Scientist: The target is the enamine deaminase RidA from Halobacteriales: MRRTTVLRGDAEDPAVANGVVTHHPDHDRVRLSGMTWPEGTPAEQARHLLAYVETLLEREVGGEMADVTYLRFFLREGHADEATREAIEAVEREFFEAPALPGTTMVGVADLLVEGPAFELEVEAMVPTRDREVETRRLSPGPDGTDRGR
The starting minibinder is: MKEDDFVWLSFRAKNKGQDYLLMVQLPSDDPEDIRKALAAGEAILEKFGDDPDPVEVLKARTKAFREIAENR

Colleague: All structures and mutation effects here come from computational prediction, not measurement.

Scientist: Does D19→S/Y20→R in the binder favour or disfavour binding?

Colleague: It disfavours predicted binding, so the starting design remains the baseline. On the binder's second strand, D19 forms a salt bridge with target R2 and pairs backbones with target T5, while Y20 rests against target T5 and L7. The variant cannot be placed reliably, and either mutation could be responsible.

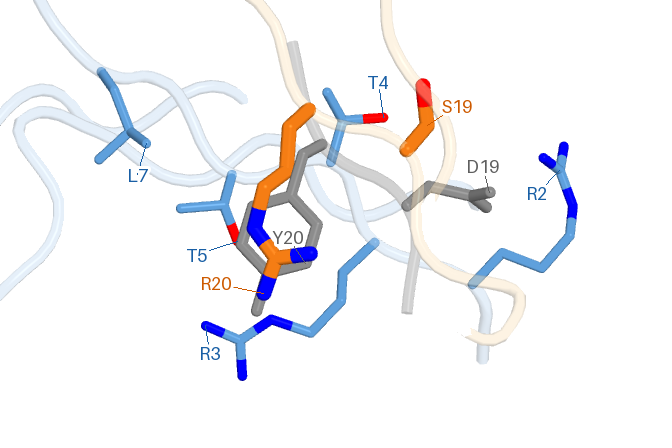
D19→S/Y20→R near target R2, T4, T5 and L7, with old side chains gray, new ones orange and target residues blue. In every panel, a dashed line is a polar contact in that particular model; the discussion ignores those that don't recur across predictions.

Scientist: Would swapping the baseline for R12→E/M23→E/L58→F improve our hit?

Colleague: No, a large predicted setback, with no dependable placement. In the baseline, first-strand R12 hydrogen-bonds to the target's E60 backbone, second-strand M23 meets target R8 and Y52, and second-helix L58 covers target L7 through G9. New acids near target E60 and Y52, or crowding by the ring, may be to blame.

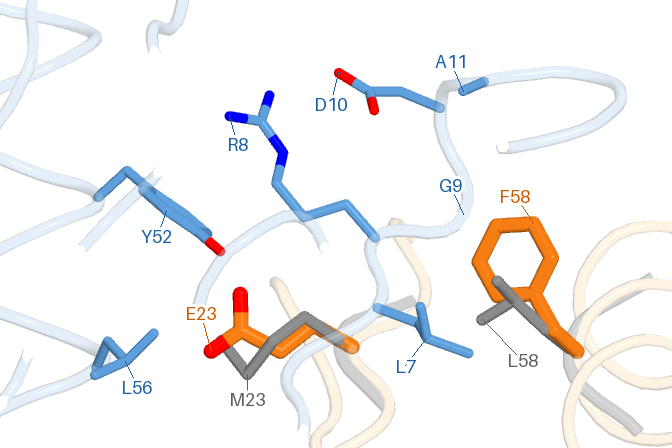
M23→E/L58→F laid onto the baseline pose, near target L7, R8, G9 and Y52.

Scientist: What happens to binding with E3→R/L21→E?

Colleague: It is predicted to fall sharply, leaving the pose uncertain. The binder's loop residue E3 only grazes target H48, but L21 pairs backbones with target T5 and L7 and lies against target V6 and E60. A glutamate there would plausibly suit neither the hydrophobic neighbour nor the acidic one, though E3→R may contribute.

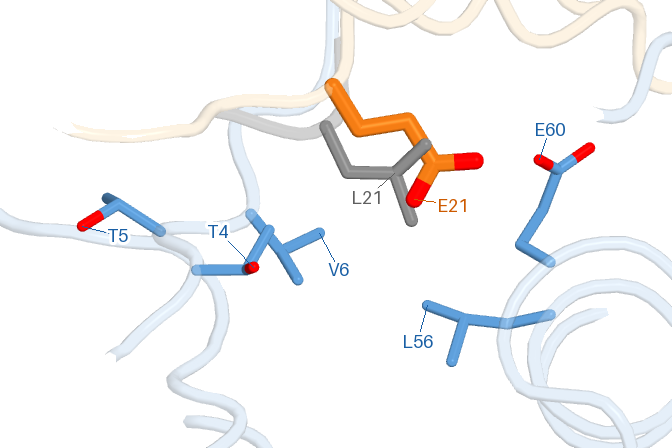
L21→E laid onto the baseline pose, near target V6, L56 and E60.

Scientist: Give a verdict on L9→A/L21→I/Q25→A: tighter, looser or the same?

Colleague: About the same, as modelled, so the baseline stands. Binder I21 keeps the strand pairing and also reaches target T4 and L56 in a shifted pose. First-strand position 9 has no stable contact either way, and second-strand position 25 loses only a faint touch on target W37.

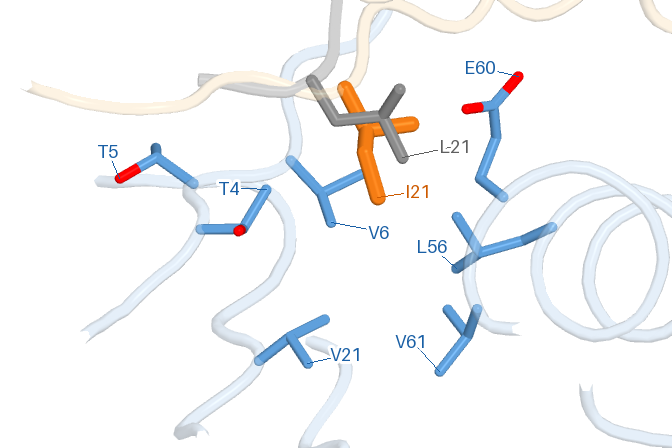
L21→I near target T4, V6, L56 and E60.

Scientist: Would D19→Y help or hurt the interaction?

Colleague: Neither, really, in the prediction, and it is not kept. Tyrosine gives up the salt bridge to target R2 but retains contact with target T4 and the backbone bond to target T5. That suggests the bridge is dispensable here.

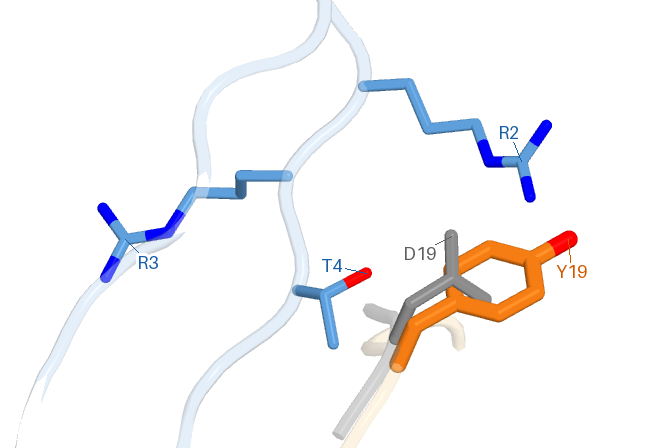
D19→Y near target R2, R3 and T4.

Scientist: Does L21→F/Q25→F/T62→D favour or disfavour binding?

Colleague: It strongly favours predicted binding and becomes the baseline. Binder F21 keeps the strand pairing and settles among target T4, V6, V21, L56 and E60. F25 lies against target W37 and H48, while second-helix D62 touches target G9 without threonine's hydrogen bond. As the pose shifts, binder F6 reaches target A51, and binder W8 meets target W37 and bonds to the target's H48 backbone. The new rings plausibly cover hydrophobic and aromatic surface more fully, but no mutation can take sole credit.

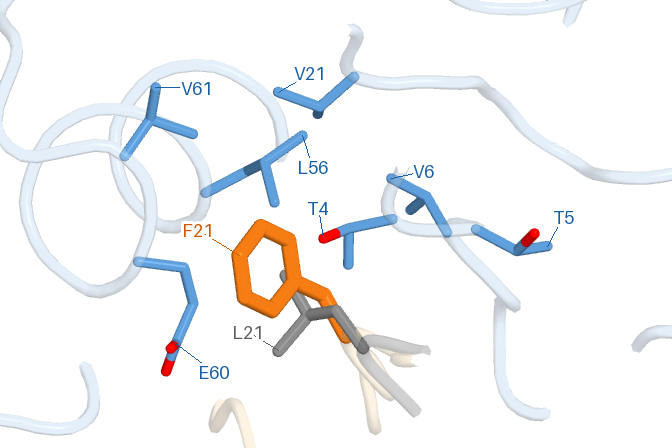
L21→F near target T4, V6, V21, L56 and E60.

Scientist: Would moving to F25→L/D62→A improve our hit?

Colleague: No, it is a lateral change in predicted binding, so the baseline stays. Binder L25 keeps target W37 but loses H48, and A62 scarcely reaches target G9. Neither the ring nor the acid seems essential.

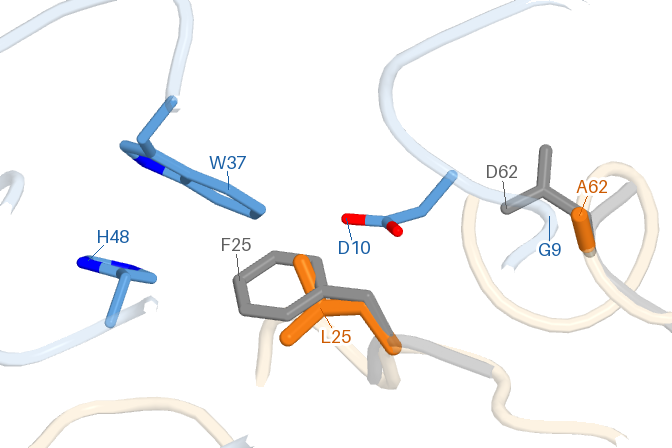
F25→L/D62→A near target G9, D10, W37 and H48.

Scientist: What happens to binding with D19→N?

Colleague: It is expected to drop steeply, and no reliable pose emerges. In this baseline, D19 touches target T4 and pairs with target T5, without the salt bridge. Asparagine could seemingly do both, and tyrosine is tolerated in the starting design, so the contacts do not explain this.

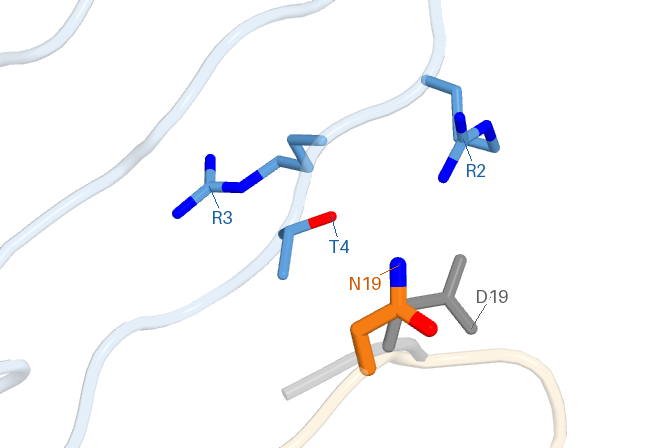
D19→N laid onto the baseline pose, near target R2, R3 and T4.

Scientist: Is R66→K tighter, looser or the same?

Colleague: Tighter, by prediction, and it becomes the baseline. Neither side chain at this second-helix position holds a steady target contact in this comparison. The pose shifts, but the reason for the gain is unclear.

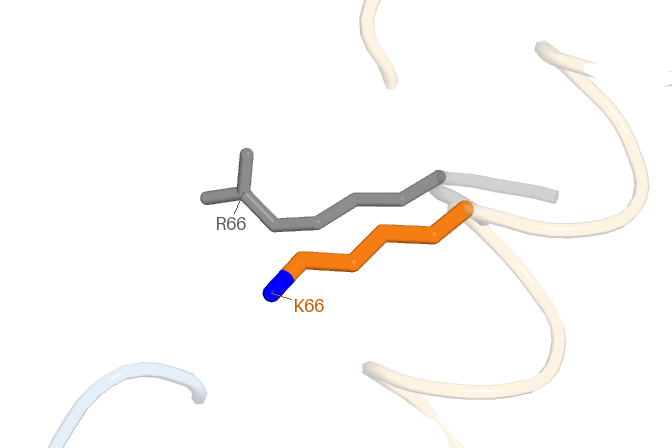
R66→K, with no target residue close enough to draw.

Scientist: Would R61→L/F65→A help or hurt?

Colleague: Help, according to the prediction, and both are carried forward. These second-helix positions have no stable target contact before or after. The pose moves and binder D62 gains a hydrogen bond to the target's D10 backbone, so the effect may be indirect, through how the helix sits.

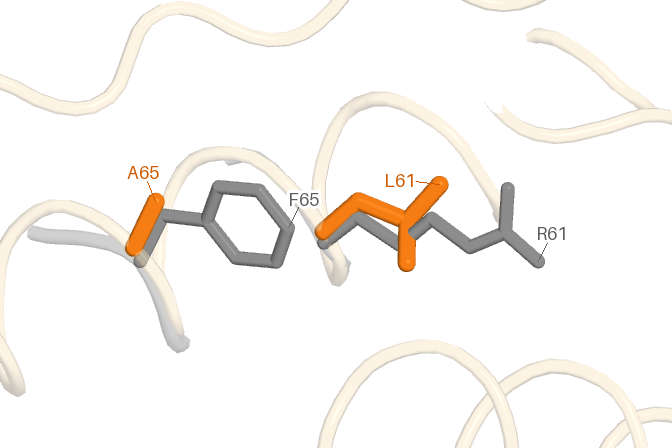
R61→L/F65→A, with no target residue close enough to draw.

Scientist: Does L58→N/D62→T favour or disfavour binding?

Colleague: It does neither, as computed, and the baseline stays. Binder N58 trades leucine's packing against target L7 and R8 for a hydrogen bond to that L7's backbone. T62 loses the bond to target D10 but also removes a like charge beside it. Gains and losses may cancel.

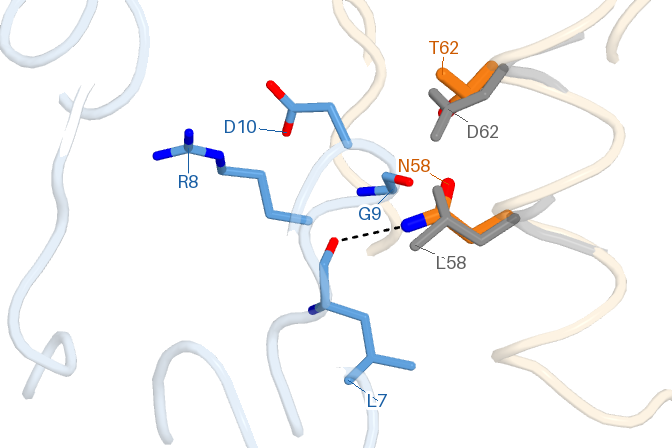
L58→N/D62→T near target L7, R8, G9 and D10.

Scientist: Would V7→A/F21→L improve on the baseline?

Colleague: No, a predicted setback. Binder L21 keeps the strand pairing and touches target V6 but no longer reaches target V21, and binder D62 loses its bond to target D10. The ring's longer reach may matter, although V7→A, with no direct contact, could alter the binder's first strand.

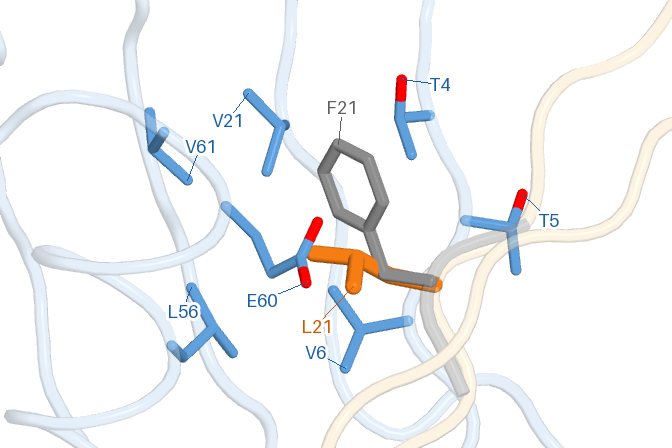
F21→L near target V6, V21, L56 and E60.

Scientist: What happens to binding with F6→S/W8→I/Q18→E?

Colleague: Predicted binding goes far down. The binder's loop residue F6 lies against target H48 and A51, which serine largely abandons. First-strand I8 keeps target Y52 and T55 and gains a backbone hydrogen bond to target R59, but loses tryptophan's contacts with target R8, W37, A51 and H48. Position 18 only brushes target R3 either way. Lost aromatic coverage is the likeliest cause.

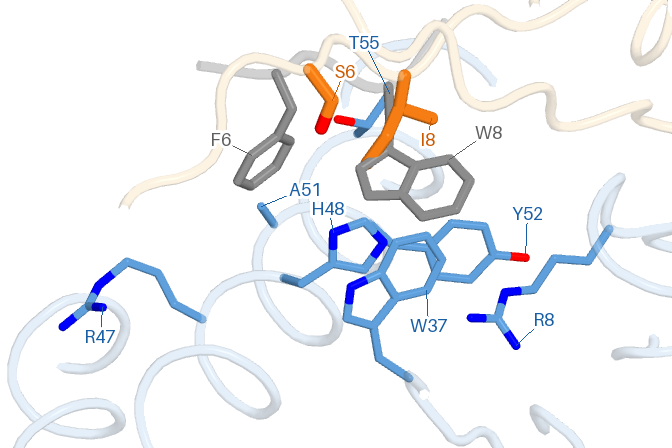
F6→S/W8→I near target W37, H48, A51, Y52 and T55.

Scientist: Your verdict on L38→Y: tighter, looser or the same?

Colleague: About the same in the prediction, so it is not adopted. Leucine on the binder's first helix has no stable contact, whereas tyrosine leans on target R59 and hydrogen-bonds to it. That bond may do little more than replace bonds to water.

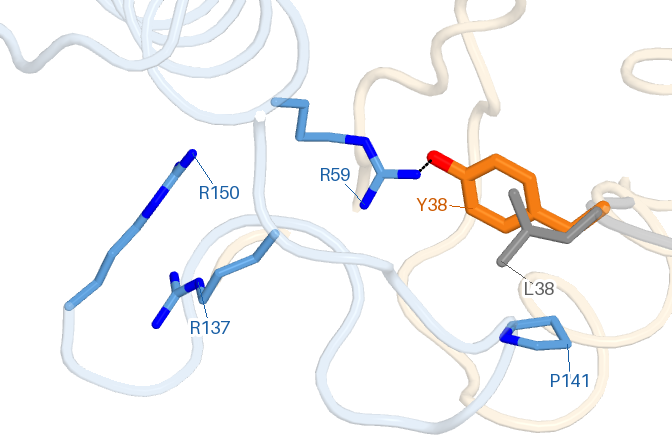
L38→Y near target R59, R137, P141 and R150.

Scientist: Would R12→G/D19→F/M23→I help or hurt?

Colleague: Hurt, and badly, as modelled. Binder G12 loses arginine's salt bridge and hydrogen bond with target E60, and F19 loses the bridge to target R2, which this baseline has. I23 keeps its backbone pairing and target Y52 but releases target R8, T55 and L56. Glycine may also loosen the strand, and branched isoleucine may lack methionine's reach, but their shares cannot be separated.

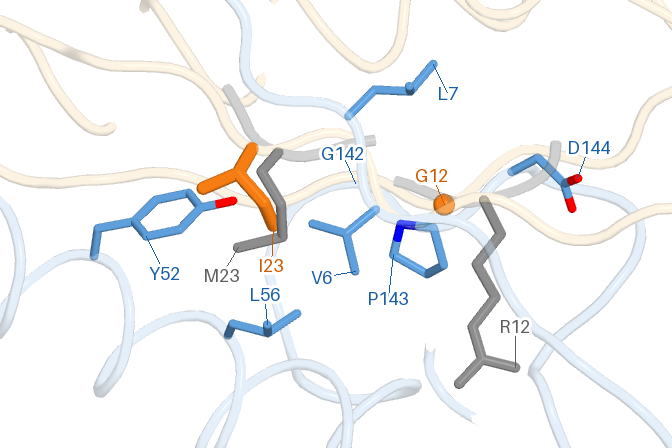
R12→G/M23→I near target V6, L7, Y52 and L56.

Scientist: Does D5→G favour or disfavour binding?

Colleague: It is predicted to do neither, and the baseline holds. The pose shifts, but this binder loop position has no lasting target contact with either residue, which may explain its tolerance.

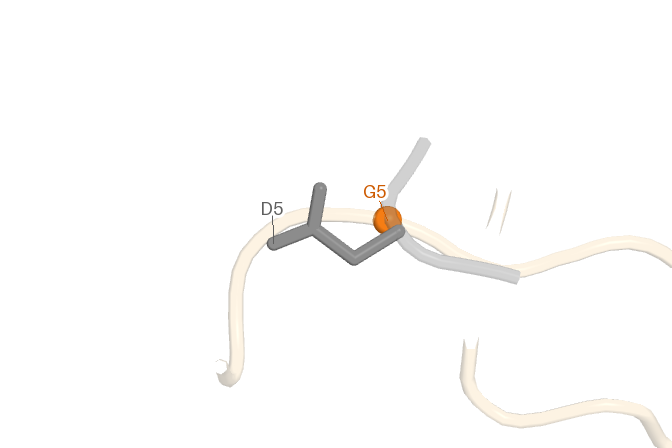
D5→G, with no target residue close enough to draw.

Scientist: Would switching to F6→G/F21→L/M23→L improve our hit?

Colleague: No, a large computed setback. Binder G6 loses target H48 and A51, L21 loses target T4, V21 and L56, and L23 loses target Y52, T55 and L56. Binder W8 also slips off target W37, H48 and A51. Strand pairing survives, which suggests it is insufficient without side chains gripping the target's helix.

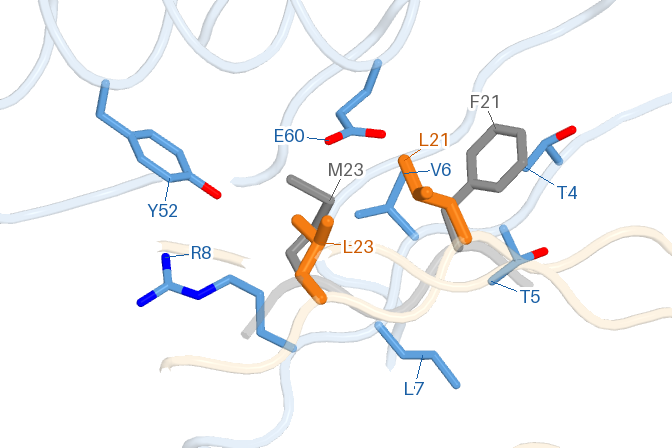
F21→L/M23→L near target T4, V6, R8, Y52 and E60.

Scientist: What happens to binding with S10→Y?

Colleague: It is expected to go down. Serine on the binder's first strand hydrogen-bonds to target E60. Tyrosine touches target R59, E60 and P141, but the bond disappears and the pose shifts. A small hydrogen-bond donor seems to fit better.

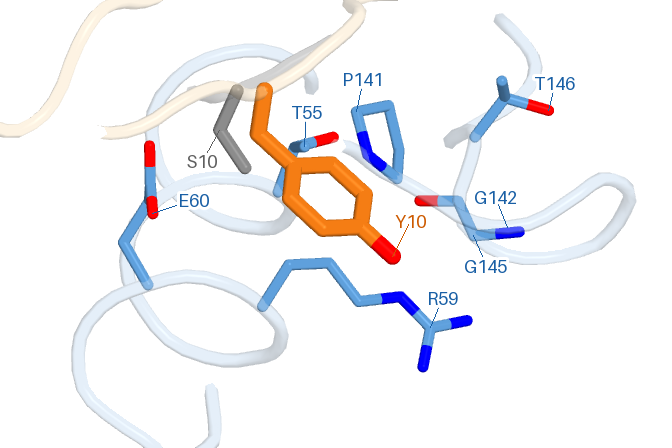
S10→Y near target R59, E60 and P141.

Scientist: And M23→L/L38→A/K66→R: tighter, looser or the same?

Colleague: About the same, by prediction, so the baseline stays. Here binder L23 keeps all of methionine's contacts, so leucine can fit when F6 and F21 are present. A38 makes no stable contact. R66 loses the salt bridge that K66 makes to target D10 in this baseline, and binder D62 loses its bond there too, apparently at little cost.

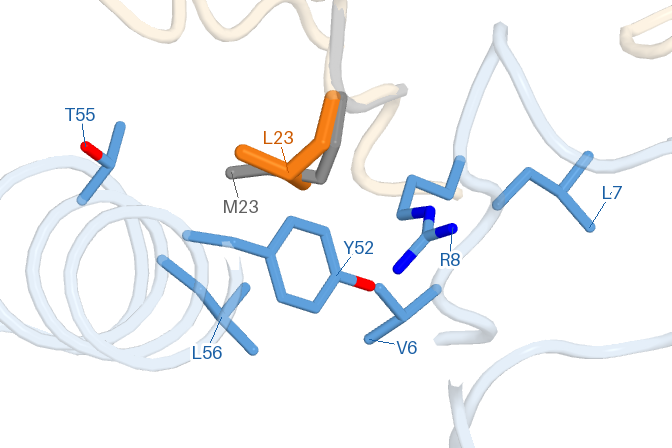
M23→L near target R8, Y52, T55 and L56.

Scientist: Which design is best overall?

Colleague: The one carrying L21→F/Q25→F/R61→L/T62→D/F65→A/R66→K, which has a confidently modelled interface and is predicted to bind far better than the start: MKEDDFVWLSFRAKNKGQDYFLMVFLPSDDPEDIRKALAAGEAILEKFGDDPDPVEVLKALDKAAKEIAENR

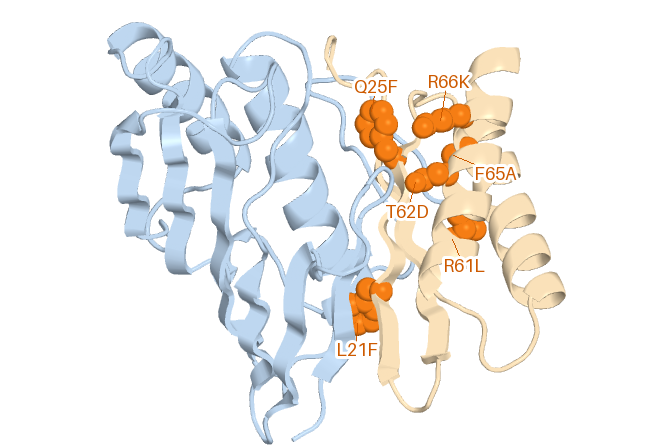
The final complex, with the target pale blue, the binder pale orange and side chains that differ from the start as orange spheres.

Scientist: What does this target want from a binder?

Colleague: The predictions favour a strand whose positions 19, 21 and 23 pair with the backbone of target T5, L7 and G9, backed by hydrophobic side chains against the target's helix. That means aromatic F6 and W8 around target H48 and A51, F21 reaching target V21 and L56, and methionine or leucine at 23 against target Y52, though this evidence comes from combined mutations. They also favour small S10 and positive R12 beside target E60. Binder position 25 accepts phenylalanine or leucine, and 5, 38, 58 and 62 tolerate some change. On the second helix, K66 and the L61/A65 pair are favoured for less clear reasons.

The predictions argue against shrinking the aromatics at 6, 8 and 21, placing acids at 12, 21 or 23, or putting a bulky ring at 10. Aspartate is the safest choice at 19, where tyrosine is tolerated in one background but asparagine is very costly in another.